Student: The target is a putative alphaproteobacterial protein distantly similar to the heme-degrading oxygenase IsdG: MSKFIAMNRFKVQKGSEKDFEHVWLSRETHLHELPGFVEFHLLKGPEREDHVLYSSHTVWRSKEDFEAWTKSEQFRKAHARAGSGDVKPLYVGHPEFEGFTVLMEQTNDGTSKTPVAAE

The starting minibinder is: MKRKLTEKEKESFISIRFAVMDNNAKELIDYLKSSKNKDIRRFLKKFKKDYSAEEFKDAILELLEYLEKQ

Computed backbone of the complex, before any changes:
Amino acid sequence: MSKFIAMNRFKVQKGSEKDFEHVWLSRETHLHELPGFVEFHLLKGPEREDHVLYSSHTVWRSKEDFEAWTKSEQFRKAHARAGSGDVKPLYVGHPEFEGFTVLMEQTNDGTSKTPVAAE
Amino acid sequence: MKRKLTEKEKESFISIRFAVMDNNAKELIDYLKSSKNKDIRRFLKKFKKDYSAEEFKDAILELLEYLEKQ
């Protein structure tokens, strides 16, 4: 069974970095409640011409576990936070999702896994 | 309309779910205006402005669930 990595990329307007980071650092994701959840990172990437790139990065034991999460109450609750009201635009454009099937995994304990071919 | 969603459509719906989570209602409306899915564009044209942002987001999620069960 191949692991799946989901990345949701954010082009954050220059000057909005701290506001974006506060939103994410205060968010309750409920990810630990989901079957197949492995780990989460919020990533800060390079500064570009009109934005700073950020990404969420989740690792799942399978693509199916990830897809189930996107339809779960935990996913819906994450957007129901008190994040209200007055809105300063945080993004250039819109967040972009990309999913990746893991083809090779190597870990600190020296294990190396080549996942079965997935299609 | 009873057909299976293509992989591209499934990815599009995942992206919309993230847009619901990560955008305010105004940003979400702008995102949805460019959707290639006719049912989503039709929904957007029929949606009344007097709904709360939360009601709008919930309605989008319900629409996606409906389309996925077709």
């Amino acid at each position: 069974m191949s692991k799946f990595i989901a990345m949701n990329r954010f082009k954050v307007q220059k000057g909005s970095e701290k506001d974006f980071e506060h939103v994410w650092l205060s968010r309750e994701t409920h990810l630990h409640e989901l079957p197949g959840f492995v780990e989460f990172h919020l990533l800060k990437g390079p500064e570009r011409e009109d934005h700073v790139l950020y990404s969420s990065h989740t690792v799942w034991r399978s693509k199916e576990d990830f897809e189930a999460w996107t339809k779960s109450e935990q996913f819906r609750k994450a957007h129901a936070r008190a994040g209200s009201g007055d809105v300063k635009p945080l993004y250039v454009g819109h967040p972009e999702f990309e999913g990746f099937t893991v083809l090779m995994e190597q870990t600190n304990d020296g294990t190396s896994k080549t996942p079965v071919a997935a299609e | 309309m009873k057909r299976k969603l293509t992989e591209k459509e499934k990815e599009s719906f995942i992206s919309i779910r993230f847009a619901v989570m990560d955008n305010n209602a105004k940003e979400l409306i702008d995102y949805l205006k460019s959707s290639k899915n006719k049912d989503i564009r039709r929904f957007l044209k029929k949606f009344k402005k007097d709904y709360s942002a939360e009601e709008f987001k919930d309605a989008i999620l319900e629409l996606l669930e409906y389309l996925e069960k077709q």

How does it sit?

Tutor: Structures and outcomes here are computed rather than measured. The binder's helix 1 lays I14, F18 and M21 against an aromatic patch including the target's F66, W69, F75 and F97. Helix 2 touches target H94, and helix 4 pairs acids with target R76.

Student: Which way does binding move with N to H at position 23 and E to Y at position 68?

Tutor: Downward, in the prediction. Binder N23, in a loop, only grazes target Y91 and P95, and E68 on helix 4 grazes target K71. Such faint contacts don't explain the drop, and the mutant has no reliable pose.

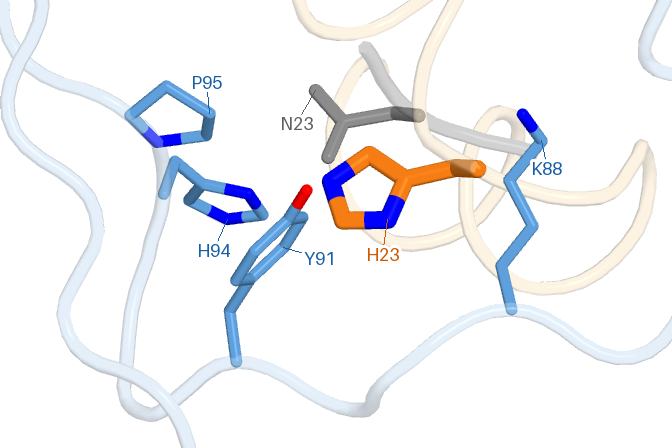
N to H at position 23 near target Y91 and P95, with the old side chain gray, the new orange and target residues blue. Each close-up shows one of several predicted models, with close polar atoms joined by dashes; the text counts only contacts that most of the models share.

Student: What is expected of I to F at position 14 with R to H at position 17?

Tutor: Binding is predicted to be much diminished, with placement uncertain. I14 packs against target F66 and F97, while R17 hydrogen-bonds to target T70's backbone. Phenylalanine may crowd the patch, or histidine may fall short.

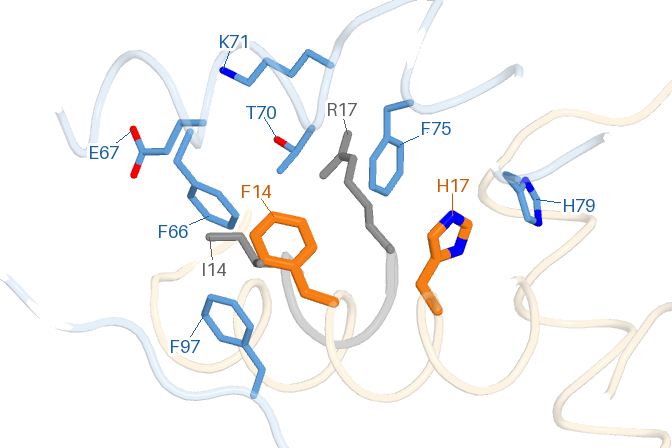
I to F at position 14 and R to H at position 17, near target F66, T70 and F97.

Student: Do D to A at position 22 and E to L at position 68 loosen the hold?

Tutor: Yes, the predicted hold is greatly reduced, and no pose is dependable. Alanine cannot make D22's hydrogen bond to target N8 or salt bridge to target R27, but neither change is tested alone.

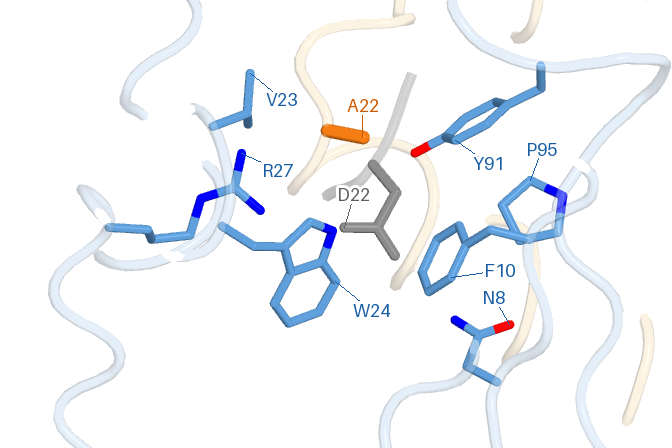
D to A at position 22, near target N8, F10 and R27.

Student: Stronger or weaker with F to S at position 18 and D to K at position 22?

Tutor: Far weaker, as modelled, with no trustworthy pose. Serine is too small to replace F18 in the aromatic patch, and lysine may repel target R27.

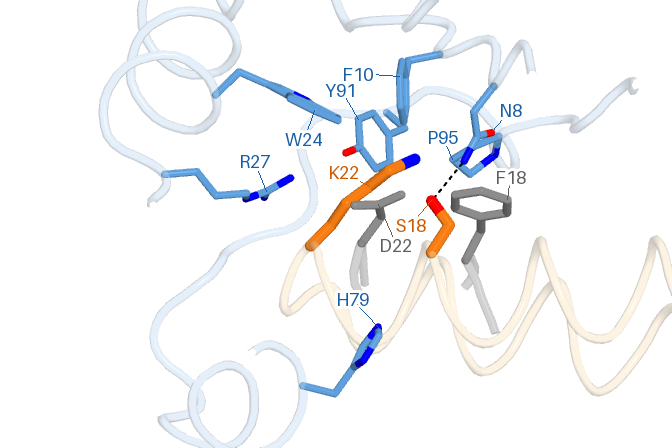
F to S at position 18 and D to K at position 22, near target N8 and R27.

Student: Do Y to F at position 31 and E to Q at position 68 improve the fit?

Tutor: No, predicted binding worsens sharply, and the pose is unresolved. Y31, on helix 2, rests against target H94. Losing its hydroxyl and E68's charge seems mild, so the contacts leave this unexplained.

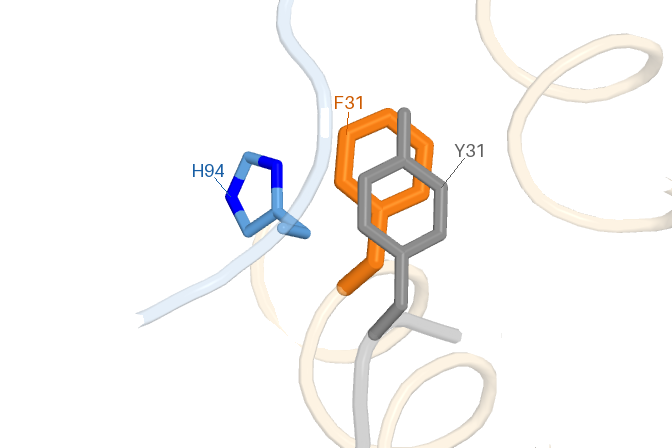
Y to F at position 31, beside target H94.

Student: Which direction for N to L at position 23 and N to T at position 24?

Tutor: Upward, by prediction, so this becomes the running best. L23 packs on target Y91 and P95, which asparagine only brushed, and those rings plausibly suit a hydrophobic neighbor. T24, like N24, skims target V87. Salt bridges from binder E7 and D58 disappear.

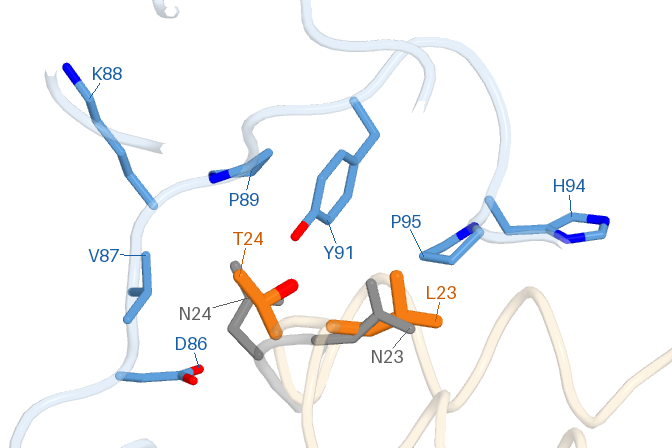
N to L at position 23 and N to T at position 24, near target V87, Y91 and P95.

Student: What should I expect from F to I at position 18, D to K at position 22 and T to H at position 24?

Tutor: The expected result is much poorer binding, with no credible pose. Lysine again may repel target R27, and branched isoleucine may fit F18's site badly. T24 has little contact to lose.

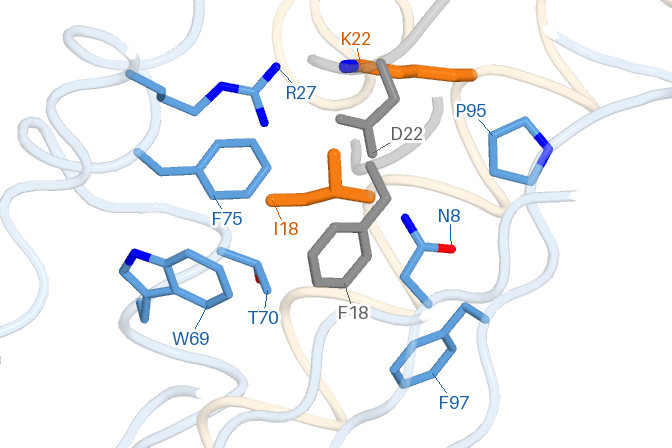
F to I at position 18 and D to K at position 22, laid onto the earlier pose near target R27 and W69.

Student: Do D to G at position 58 and E to D at position 65 reduce the hold?

Tutor: No, the predicted hold is about the same, so the running best stays. D58 only grazes target H79 here, so glycine loses little. D65 merely brushes target R76, where E65 forms a salt bridge, yet the mutant seems to tolerate that.

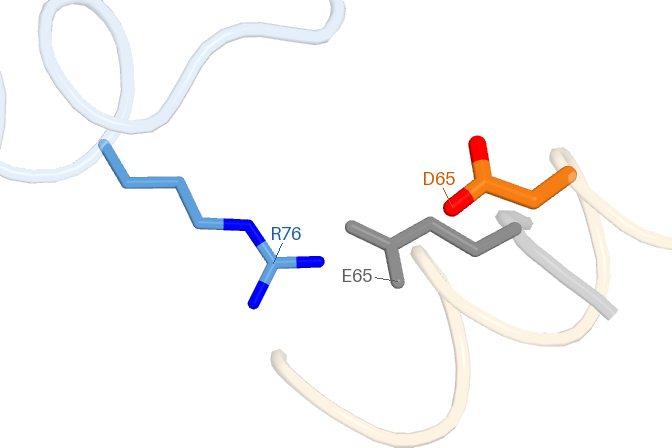
E to D at position 65, beside target R76.

Student: Would M to Q at position 21 with E to D at position 62 be stronger or weaker?

Tutor: Stronger, as computed, and both carry forward. Q21 gives up methionine's contacts with target R27, keeps packing on target F75 and H79, and hydrogen-bonds to F75's backbone. On helix 4, D62 forms a salt bridge to target R76 that E62 lacks, and D58 regains its own. Either change could be responsible.

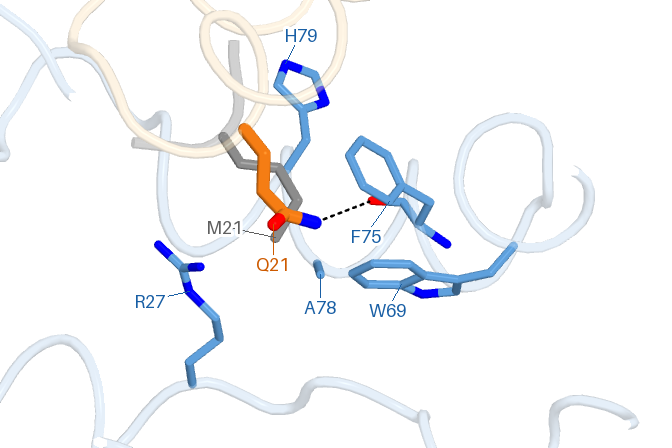
M to Q at position 21, near target R27, F75 and H79.

Student: Is the fit better with Q to L at position 21, L to Q at position 23 and L to E at position 61?

Tutor: No, modelled binding is far worse. L21 packs more widely but loses the backbone hydrogen bond. Q23 and E61 gain hydrogen bonds to target H94 and H79 respectively, while D58's salt bridge goes. Burying polar groups where leucines packed may cost more than those bonds repay.

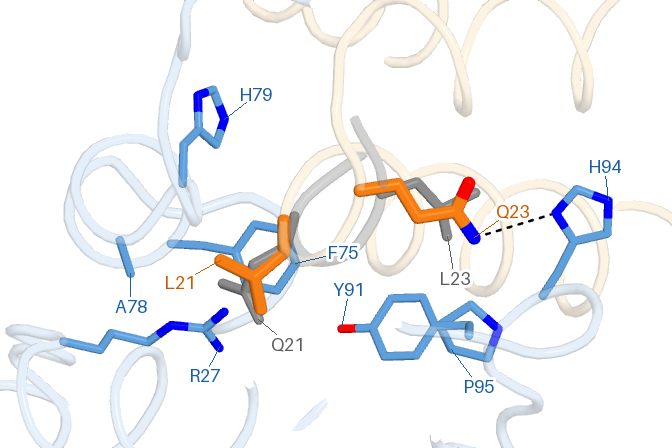
Q to L at position 21 and L to Q at position 23, near target F75, Y91 and H94.

Student: Where does binding go with Q to D at position 21 and Y to H at position 31?

Tutor: Steeply downward, in the model. D21 takes target R27 as a salt-bridge partner while binder D22 loses it, suggesting the acids compete. Position 21's contacts with target F75 vanish, as does D58's bridge. H31 still packs on target H94.

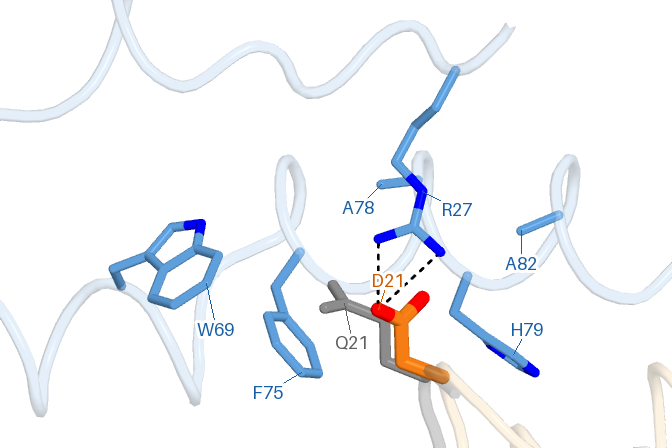
Q to D at position 21, near target R27 and H79.

Student: What is likely with F to M at position 18, A to Q at position 19 and D to A at position 22?

Tutor: Binding is predicted to improve, giving a new running best. Flexible M18 keeps phenylalanine's partners except target F75. A22 still packs on target F10 but drops the bonds to target N8 and R27. Q19 hydrogen-bonds to N8 and packs on target P95, where alanine had no lasting contact. That handover may be why A22 is tolerated now. Binder E68 also gains a salt bridge to target K71.

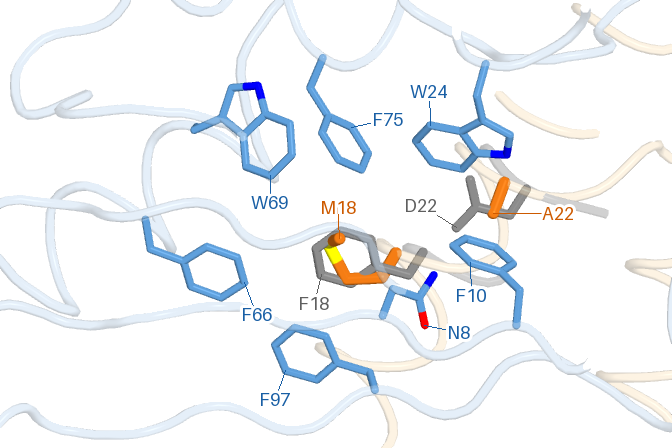
F to M at position 18 and D to A at position 22, near target N8, F10 and W69.

Student: Does the hold weaken with R to Y at position 17, V to Q at position 20 and E to I at position 27?

Tutor: Yes, greatly, by prediction, and the placement is unclear. The changes put at risk R17's bond to target T70, V20's packing on target H79 and, on helix 2, E27's salt bridge to target R81.

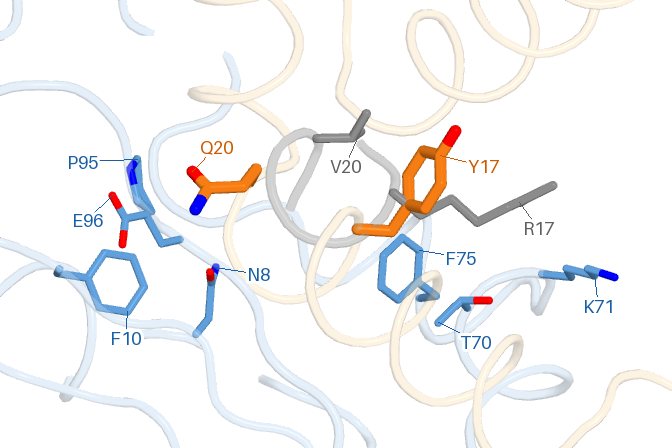
R to Y at position 17 and V to Q at position 20, laid onto the earlier pose near target T70 and F75.

Student: Stronger or weaker with M to P at position 18, Y to H at position 31 and D to N at position 58?

Tutor: Much weaker, as predicted, with no convincing pose. Proline probably distorts helix 1 at the aromatic patch. Neutral N58 cannot form a salt bridge with target R76, and the effect of H31 beside target H94 is unknown.

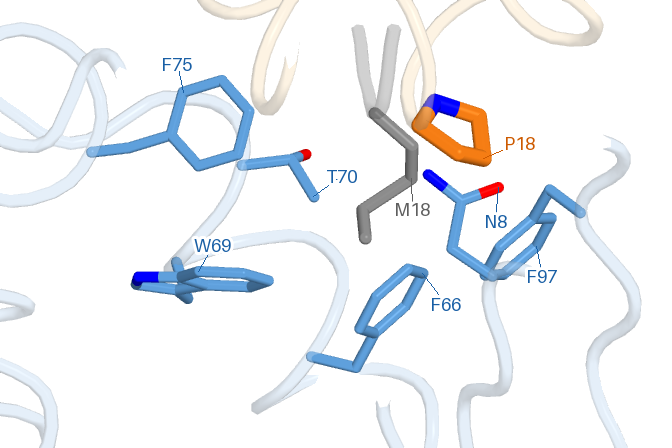
M to P at position 18, laid onto the earlier pose near target F66, W69 and F97.

Student: Do R to K at position 17, M to W at position 18 and L to I at position 61 fit better?

Tutor: No, computed binding worsens. K17 keeps target F75 but loses target T70 and K71. W18 loses target F66, and I61 loses F75. Binder Q19 also lets go of target N8, perhaps displaced by the bulky tryptophan.

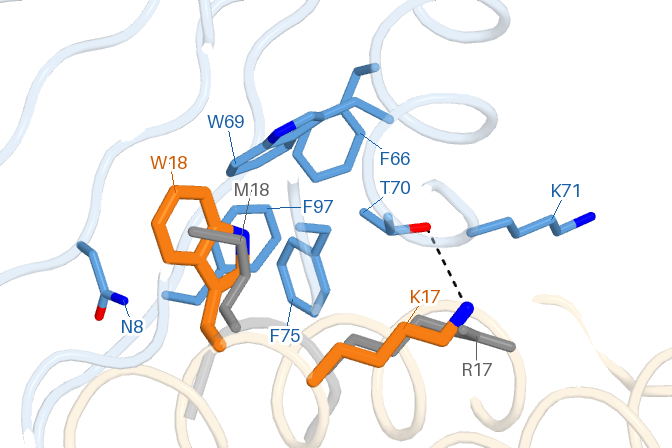
M to W at position 18 and R to K at position 17, near target F66, T70 and F75.

Student: Which direction for E to D at position 65 alone?

Tutor: Upward, in the prediction, and it is kept. In this running best E65 only brushes target R76, whereas the shorter D65 forms a salt bridge. Binder D30 also gains a hydrogen bond to target H94. This change brought no gain earlier alongside G58, so its value seems to depend on neighboring residues.

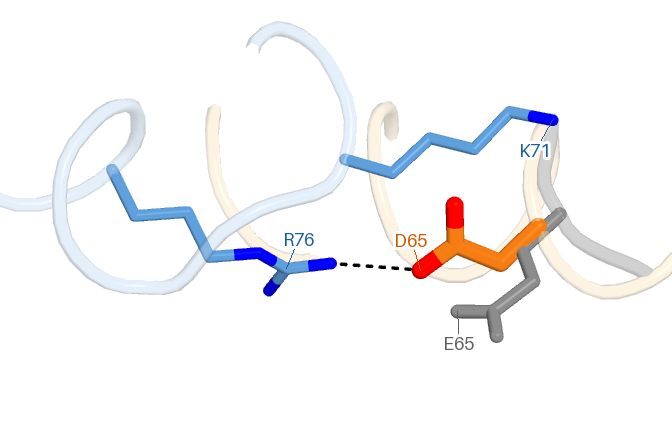
E to D at position 65, near target K71 and R76.

Student: Which design is best overall?

Tutor: That last mutant, predicted to bind far better than the start, with a confidently modelled interface: MKRKLTEKEKESFISIRMQVQALTAKELIDYLKSSKNKDIRRFLKKFKKDYSAEEFKDAILDLLDYLEKQ

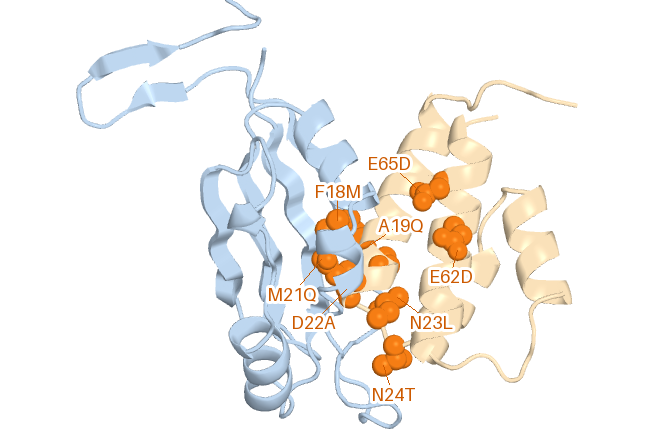
The final complex, with the target pale blue, the binder pale orange and changed side chains as orange spheres.

Student: What does this target want from a binder?

Tutor: The predictions favor a helix presenting hydrophobic I14 and M18 to the target's aromatic patch, with R17 reaching target T70's backbone. They favor hydrogen-bonding glutamines at binder positions 19 and 21, small A22 alongside Q19, and L23 against target Y91 and P95. Around target R76, they favor aspartates at 58, 62 and 65, with L61 packing nearby. Binder E27 and E68 pair with target R81 and K71, and Y31 rests on target H94.

They disfavor replacing R17, Y31 or E68, serine, isoleucine, proline or tryptophan at 18, leucine or aspartate at 21, and lysine at 22. Those warnings all come from combined changes, so blame for any single residue remains an inference.